The target is a DUF1851 domain-containing protein from Duganella.

Target sequence: MPLIIEISRAWGWAGIHPEEVVAENDFGNLLVRATDGRYWRITPEEGMCEVVADDKASFEVLLRDQEFLHDWYMCELVEVARKHLGELTPPRKYCLKVPGYLGGAYDMPNLASAPIHEIIGMAGDLARQTYEPPSAPLLCDC

Starting binder: GVREKLEELRRQVKELYEKHLATKDKREKRRYIGYAGYLTMKFVKQVWNTSDPEVRRIAEELLKLLGELRAAGGDLEKREEVFKQIYEFLQS

Predicted starting complex, target first:
Amino acid sequence: MPLIIEISRAWGWAGIHPEEVVAENDFGNLLVRATDGRYWRITPEEGMCEVVADDKASFEVLLRDQEFLHDWYMCELVEVARKHLGELTPPRKYCLKVPGYLGGAYDMPNLASAPIHEIIGMAGDLARQTYEPPSAPLLCDC
Amino acid sequence: GVREKLEELRRQVKELYEKHLATKDKREKRRYIGYAGYLTMKFVKQVWNTSDPEVRRIAEELLKLLGELRAAGGDLEKREEVFKQIYEFLQS
């Protein structure tokens, strides 16, 4: 299954209509160009799927922003993961066993690795369950 | 009951807001905001069909704020603004 198809399946509820994955980090975060020309970041460990740039020009500015790049590369956490879990072998990425937004610490023993498709799929499904608003009440307000 | 769940949420969010203010680590700040959002949505879902009109009003306002939190995305400053609104609403 192409990664774009898994993104659509698992994160489409967030409004993303993915066209191209333009970058990946070692923790399975994705930068994705969508059909609307906007650039999105998927952050599995935080359950987030969000627009980070409205167009290519803004995206190129973002890629030169040192604060963004520091947050994107996650170098300190990646080094902890690499030291304790070993080097990644494609298609594997590091991940949290319990996501941060569910109280999981950004440290051992909460670090693991898994294939990127599994990280993206499971994280999207869990985030949907967590953040999907309740349905309208079944009872009429008459 | 639902009033007890509301009081527990107030306590949990207050604790998380205090932790958020105490740390300089942006990843930890995001973690506290995210967990507060999770607990708040869990509460909203648990009480959504309540017959208690005050808890219903609170759940509806919290759901609105959770939408704003999601719309803020990775903008930490905006997420902090919404987190403060959630905190202040729950403590009011």
């Amino acid at each position: 299954m192409p990664l774009i198809i898994e993104i659509s399946r698992a994160w489409g509820w967030a409004g993303i209509h993915p066209e191209e994955v333009v970058a990946e980090n070692d923790f399975g975060n994705l930068l994705v160009r969508a059909t609307d020309g906007r650039y999105w970041r998927i952050t599995p460990e935080e359950g987030m799927c969000e627009v980070v740039a409205d167009d290519k020009a803004s995206f190129e500015v973002l890629l030169r922003d040192q604060e963004f790049l520091h947050d994107w590369y996650m170098c300190e956490l990646v080094e902890v993961a690499r030291k304790h879990l070993g080097e990644l072998t494609p298609p594997r990425k590091y991940c949290l066993k319990v996501p941060g937004y569910l109280g999981g610490a950004y440290d051992m023993p909460n670090l693991a690795s898994a294939p990127i498709h599994e990280i993206i799929g499971m994280a999207g499904d869990l985030a949907r369950q967590t953040y999907e608003p309740p349905s309208a009440p079944l009872l009429c307000d008459c | 009951g639902v009033r007890e769940k509301l009081e527990e949420l107030r306590r949990q969010v207050k604790e998380l807001y205090e932790k958020h203010l105490a740390t300089k680590d942006k990843r930890e700040k995001r973690r506290y905001i995210g967990y507060a959002g999770y607990l708040t949505m869990k509460f909203v879902k648990q009480v959504w069909n309540t017959s208690d009109p005050e808890v219903r009003r609170i759940a509806e306002e919290l759901l609105k704020l959770l939408g704003e939190l999601r719309a803020a995305g990775g903008d930490l400053e905006k997420r902090e603004e919404v987190f403060k609104q959630i905190y202040e609403f729950l403590q009011s």

Every structure and outcome here is computed, and none comes from measurement.

Q: Imagine the starting binder with serine in place of Arg31 and phenylalanine in place of Tyr35, both in helix 2. The old side chains lie along the target's Gly100–Tyr106 loop, Arg31 hydrogen-bonding to Gly103's backbone. How would affinity compare?

A: Predicted affinity is comparable, so the starting design remains the current lead. Ser31 hydrogen-bonds to target Tyr106, and Phe35 keeps the packing on target Tyr101, Leu102 and Gly103, suggesting that the ring matters more than its hydroxyl.

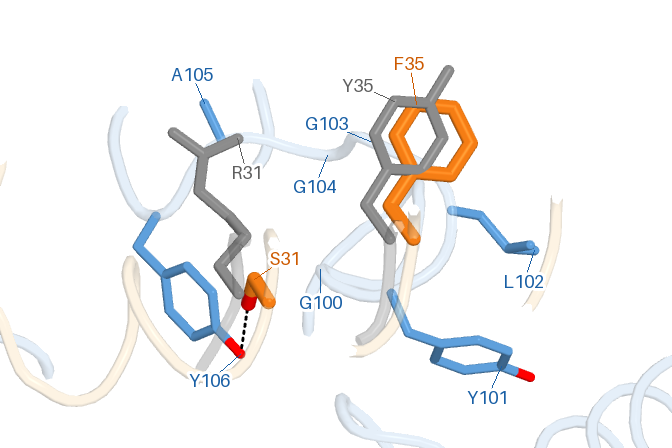
Ser31 and Phe35 beside target Gly100–Tyr106, with old side chains gray, new ones orange and target residues blue. Here and below, any dashes link polar atoms that lie close in one sampled model; the description keeps to bonds found in a majority of the models.

Q: Binder Arg30 forms salt bridges with target Glu46 and Asp71, Val44 touches target Pro134, and Arg70 touches target Trp13. Does glutamine in place of Arg30, with alanine in place of Val44 and Arg70, weaken or strengthen binding?

A: It greatly weakens predicted binding, and no reliable complex emerges. Removing a positive charge from an acidic patch is a plausible cause, though the alanines may contribute.

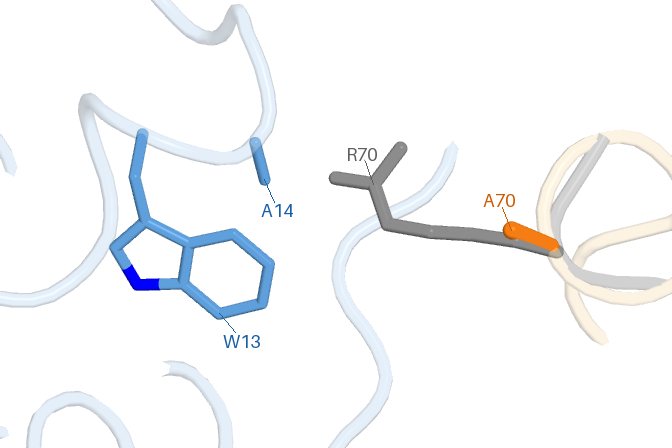
Ala70 near target Trp13 and Ala14, overlaid on the lead's pose.

Q: This round puts isoleucine in place of the salt-bridging Arg30 and glutamate in place of Arg79, which grazes target Met48. Is the variant worse at binding than the current lead?

A: Yes, it is predicted to be far worse, with no dependable placement. Isoleucine cannot pair with the target's carboxylates, and Glu79 adds negative charge near an already acidic surface.

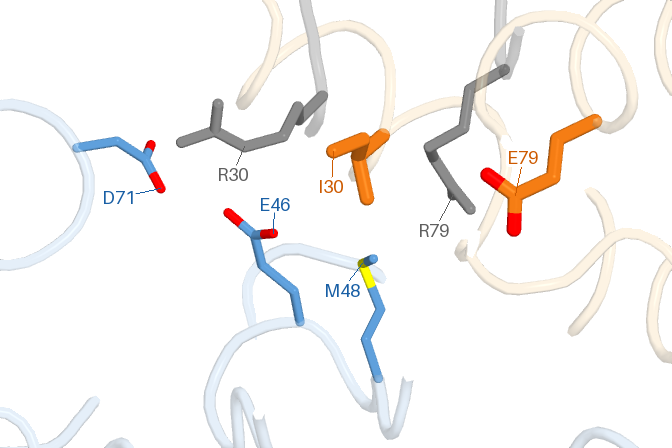
Ile30 and Glu79 with target Glu46, Met48 and Asp71.

Q: How would you characterise the impact on the bound state of lysine in place of Arg30 and tryptophan in place of Gly34, which just reaches target Tyr101?

A: The modelled bound state is strongly destabilised, its geometry uncertain. Lysine keeps the charge but lacks arginine's broad hydrogen-bonding head, while tryptophan may not fit where glycine sat. Either could be responsible.

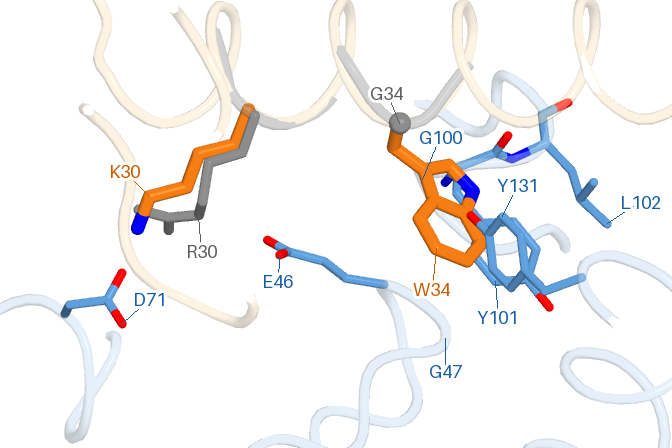
Trp34 and Lys30 with target Glu46, Asp71 and Tyr101, overlaid on the lead's pose.

Q: In helix 3, Arg56 brushes target Pro137, and Leu63 rests on target Pro133 and Pro134. Are glutamine in place of Arg56 and phenylalanine in place of Leu63 favourable or unfavourable for binding?

A: They are strongly favourable in the prediction, and this becomes the current lead. Gln56 makes no lasting contact, while Phe63 covers the same prolines. Aromatic rings stack well on proline, which may help, but backbone hydrogen bonds also shift elsewhere, including a new one from binder Arg70 to target Tyr131.

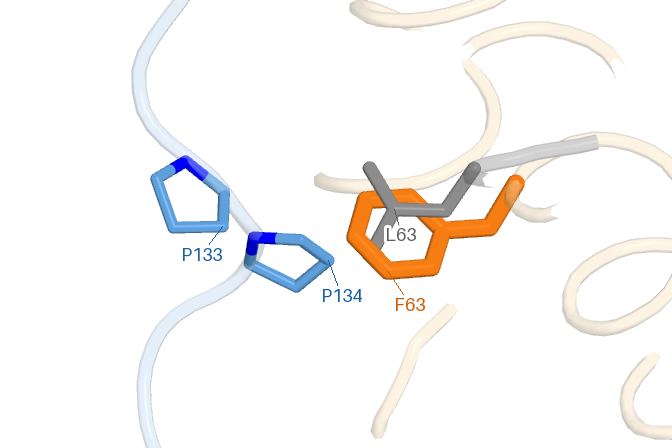
Phe63 beside target Pro133 and Pro134.

Q: Imagine tyrosine in place of Arg31, which lies against target Gly100 and Gly104–Tyr106, and leucine in place of Met41, which skims target Thr130–Glu132. How would affinity compare with the current lead's?

A: Predicted affinity is much lower, and the binder finds no convincing position. A rigid ring and a branched chain may fit these loops less readily than the flexible originals.

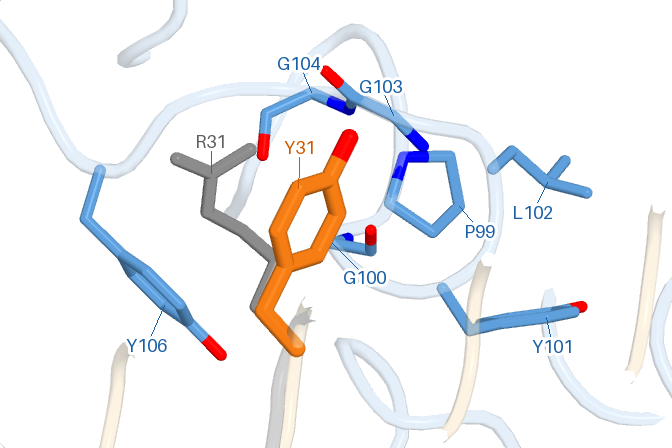
Tyr31 near target Pro99–Gly104 and Tyr106, overlaid on the lead's pose.

Q: Binder Tyr38 packs against target Leu102 and Thr130, Arg57 has no regular partner, and Arg70 bonds to target Tyr131. Do phenylalanine in place of Tyr38, alanine in place of Arg57 and glutamine in place of Arg70 weaken or strengthen binding?

A: They strengthen predicted binding, and all are carried forward. Phe38 keeps the packing, Ala57 and Gln70 hold no contact, and binder Lys45 gains a hydrogen bond to target Thr130's backbone. Arg70 appears dispensable, though no single substitution can claim the gain.

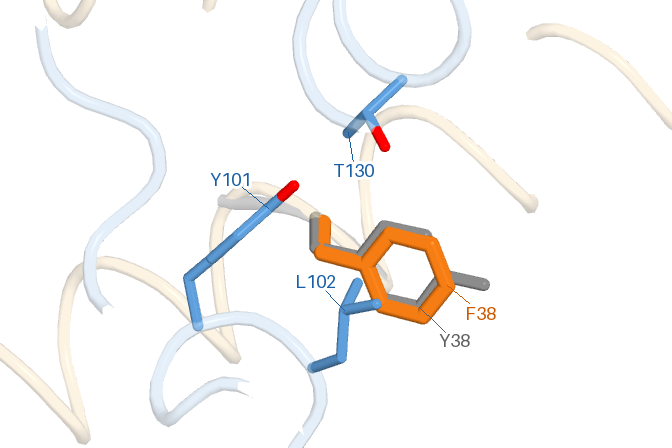
Phe38 with target Tyr101, Leu102 and Thr130.

Q: Neither Thr23 nor Lys78 of the binder touches the target consistently. Is a variant with glutamate in place of Thr23 and arginine in place of Lys78 worse at binding?

A: No, the two designs are predicted to be comparable, and the current lead stays. The new side chains also miss the target, which probably explains it.

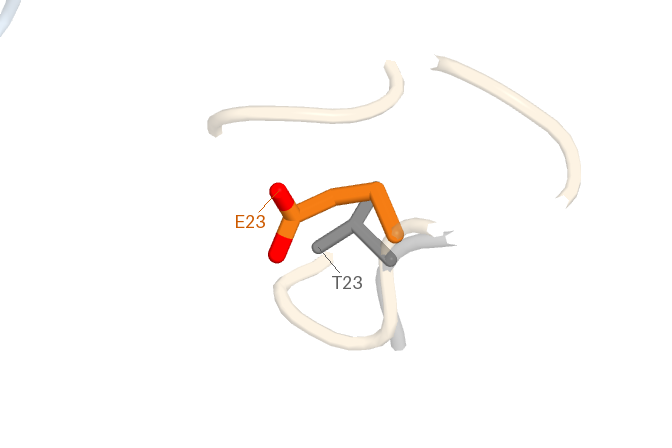
Glu23, with no target residue close enough to draw.

Q: Binder Lys45 hydrogen-bonds to the backbone of target Gln129, Thr130 and Glu132, Trp48 rests on target Pro134, and Gly74 bonds through its backbone to target Glu50. What happens to the bound state with arginine in place of Lys45 and Trp48, and asparagine in place of Gly74?

A: It is severely destabilised in the model, leaving no trustworthy arrangement. Lysine's compact tip may suit that cluster of backbone carbonyls, but the missing tryptophan ring or a stiffer loop could matter as much.

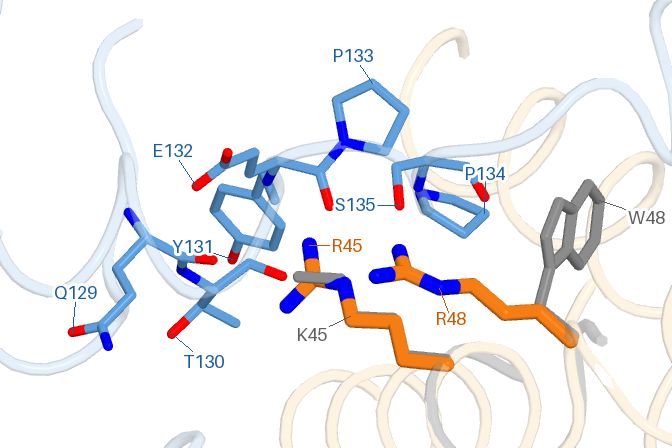
Arg45 and Arg48 along target Gln129–Ser135, overlaid on the lead's pose.

Q: Binder Tyr35 covers target Tyr101–Gly103, while Gln85 and Gln91 lie away from the interface. Is the combination of histidine in place of Tyr35, glutamate in place of Gln85 and methionine in place of Gln91 favourable or unfavourable?

A: It is very unfavourable for predicted binding. His35 bonds backbone to backbone with target Tyr101 but packs only on Leu102, and binder Arg30 loses target Glu46. A smaller, more polar ring may cover this loop poorly.

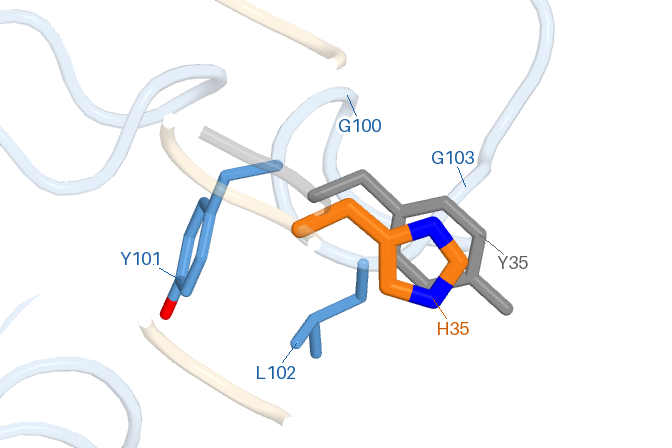
His35 beside target Gly100–Gly103.

Q: Imagine leucine in place of Arg31, isoleucine in place of Lys45 and isoleucine in place of Ala59. Arg31 lines the target's glycine-rich loop, Lys45 bonds to target backbone, and Ala59 has no partner. How would affinity compare?

A: Expected affinity is far lower, with no credible docking. Isoleucine cannot supply Lys45's side-chain hydrogen bonds, which offers one explanation.

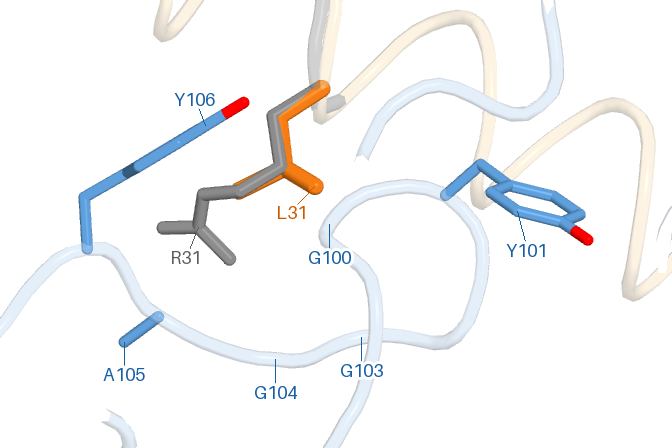
Leu31 near target Gly100 and Gly103–Tyr106, overlaid on the lead's pose.

Q: This round has lysine in place of the loop-lining Arg31, leucine in place of the proline-covering Phe63, and methionine in place of the distant Gln91. Does binding weaken or strengthen?

A: Predicted binding weakens sharply. Lys31 keeps target Gly100 and Tyr106 but loses Gly104 and Ala105, Leu63 reaches only target Pro134, and Met91 touches nothing steadily. Thinner packing at both sites may add up.

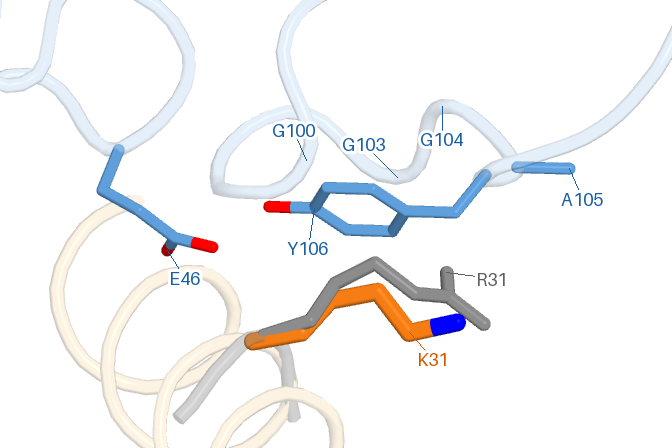
Lys31 with target Glu46, Gly100 and Gly103–Tyr106.

Q: Binder Glu28 grazes target Tyr106, while Tyr35 and Phe38 both press on target Leu102. With serine in place of Glu28, valine in place of Tyr35 and leucine in place of Phe38, is binding worse?

A: Yes, much worse by prediction, and no clear binding mode appears. Valine probably cannot cover the loop as a ring does, although the other substitutions cloud the picture.

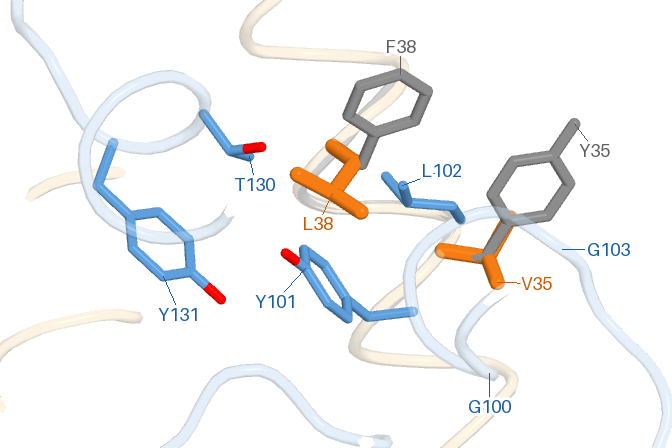
Leu38 and Val35 near target Gly100–Gly103, Thr130 and Tyr131, overlaid on the lead's pose.

Q: How is the bound state affected by histidine in place of Tyr35, on target Tyr101–Gly103, together with leucine in place of Phe63, on target Pro133 and Pro134?

A: The computed bound state is greatly destabilised. His35 keeps its backbone against target Tyr101 through a hydrogen bond but no longer packs on it, and Leu63 loses target Pro133. Histidine's recurrence in a poor variant makes it a suspect.

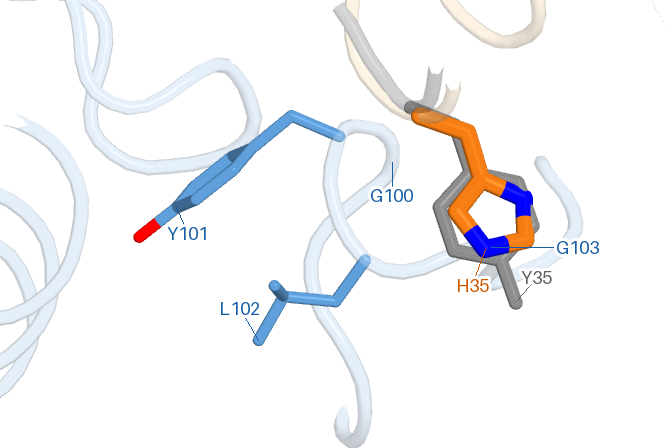
His35 next to target Gly100–Gly103.

Q: Binder Asp25 has no steady partner, Phe38 touches target Leu102 and Thr130, and Phe63 sits on the target's proline pair. Are glutamate in place of Asp25, alanine in place of Phe38 and leucine in place of Phe63 favourable or unfavourable?

A: Together they are predicted to be favourable, giving a new current lead. Glu25 stays clear, and Leu63 touches only target Pro134. Ala38 now meets target Tyr131, as do binder Met41 and, through a backbone hydrogen bond, Gly34. The small alanine may make room for that tyrosine, and Phe63 is evidently not essential here.

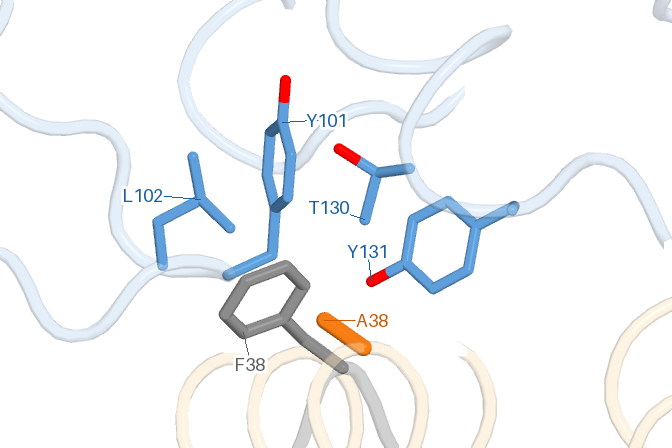
Ala38 with target Tyr101, Leu102, Thr130 and Tyr131.

Q: Imagine leucine in place of Arg30, still paired with target Glu46 and Asp71, and methionine in place of Leu63, on target Pro134. How would affinity compare with the current lead's?

A: Modelled affinity is much lower. Met63 reaches both target prolines, but Leu30 has no stable contact, and binder Lys26 loses its salt bridge to target Glu67. The lost charge pairing probably outweighs the extra packing.

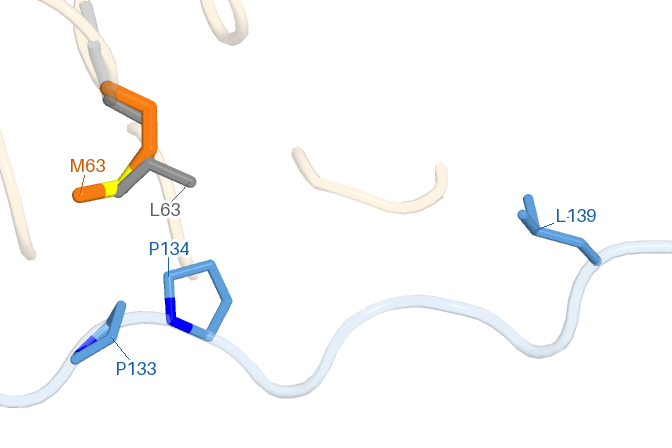
Met63 with target Pro133, Pro134 and Leu139.

Q: Binder Arg27, though near target Arg41, now forms salt bridges with target Glu46 and Asp71. Ala38 touches target Tyr131, and Gly74 bonds to target Glu50. Do aspartate in place of Arg27, serine in place of Ala38 and proline in place of Gly74 weaken or strengthen binding?

A: They drastically weaken predicted binding, and the placement is unreliable. Aspartate would face like charges, and proline has no backbone NH to donate, so either may be costly.

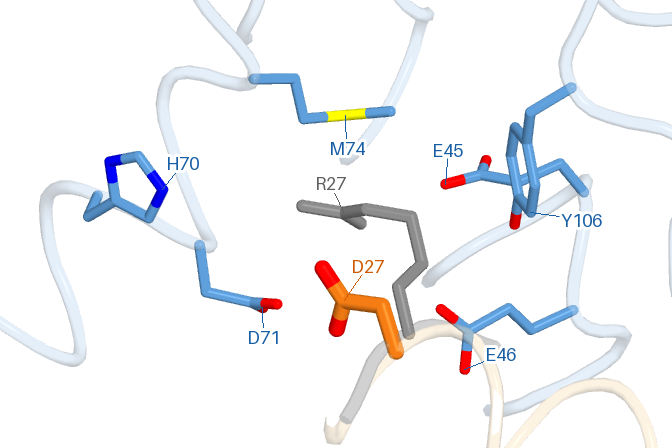
Asp27 near target Glu45, Glu46, Asp71 and Tyr106, overlaid on the lead's pose.

Q: Binder Arg31 hydrogen-bonds to target Gly104's backbone, Met41 lies along target Tyr131–Pro133, and Gly73 skims target Met48 and Glu50. Is binding worse with tryptophan in place of Arg31, isoleucine in place of Met41 and serine in place of Gly73?

A: Yes, far worse in the prediction, with no well-defined complex. As with tyrosine and leucine earlier, bulk at 31 and branching at 41 may fit badly, but their effects cannot be separated.

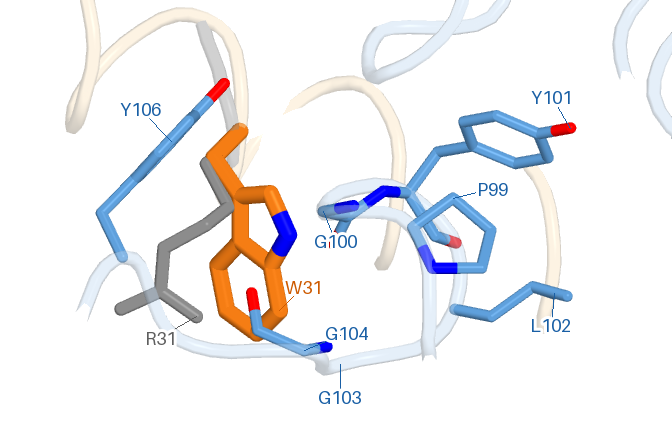
Trp31 near target Pro99–Gly104 and Tyr106, overlaid on the lead's pose.

Q: Binder Lys26 pairs with target Glu67, and Trp48 packs against target Pro134 and Leu138. What do glutamate in place of Lys26 and phenylalanine in place of Trp48 do to the bound state?

A: They heavily destabilise the predicted bound state, whose structure becomes uncertain. The charge reversal probably turns attraction into repulsion, and the smaller ring may cover less surface.

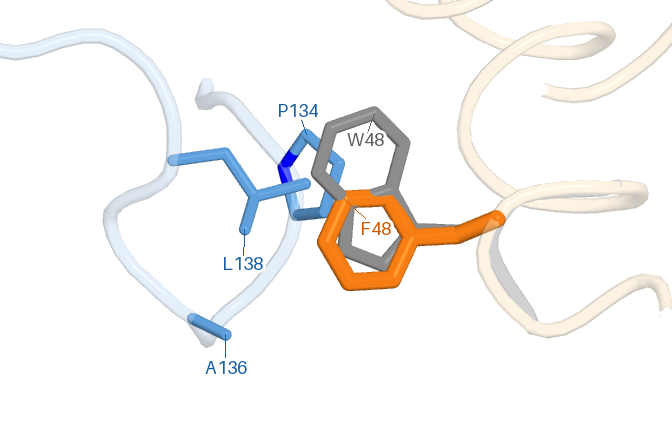
Phe48 with target Pro134, Ala136 and Leu138, overlaid on the lead's pose.

The best design overall comes from round 15 and is predicted to bind far better than the start. It carries Glu25, Ala38, Gln56, Ala57 and Gln70, with position 63 back to leucine.

Final binder: GVREKLEELRRQVKELYEKHLATKEKREKRRYIGYAGALTMKFVKQVWNTSDPEVQAIAEELLKLLGELQAAGGDLEKREEVFKQIYEFLQS

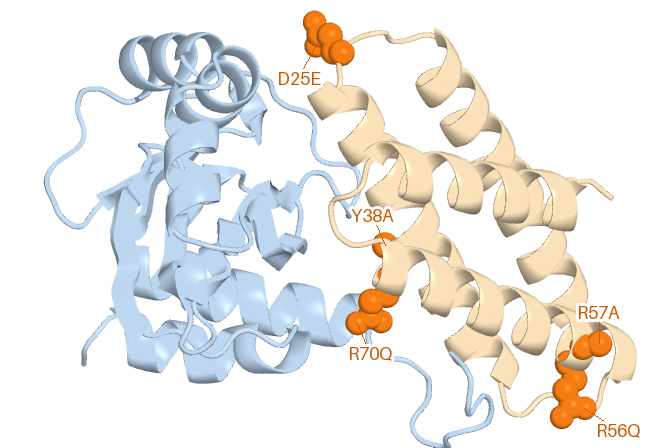
The final complex, with the target pale blue, the binder pale orange and side chains that differ from the start as orange spheres.

The predictions favour a binder whose helix 2 carries most of the interface. Lys26, Arg27 and Arg30 supply positive charge to target Glu67, Glu46 and Asp71. The target's Gly100–Tyr106 loop suits arginine at binder position 31 and tyrosine at 35, with serine and phenylalanine tolerated together. Gly34, Ala38 and a flexible Met41 accommodate target Tyr131, and Lys45 bonds to the nearby backbone. Binder Val44, Trp48 and leucine or phenylalanine at 63 give target Pro134 a nonpolar cover, while Gly74 offers its backbone to target Glu50.

Although every substitution is tested in combination, the predictions argue against acidic residues at 26 or 27, replacing Arg30 or Lys45, bulky hydrophobic side chains at 31 or 34, histidine or valine at 35, and branching at 41.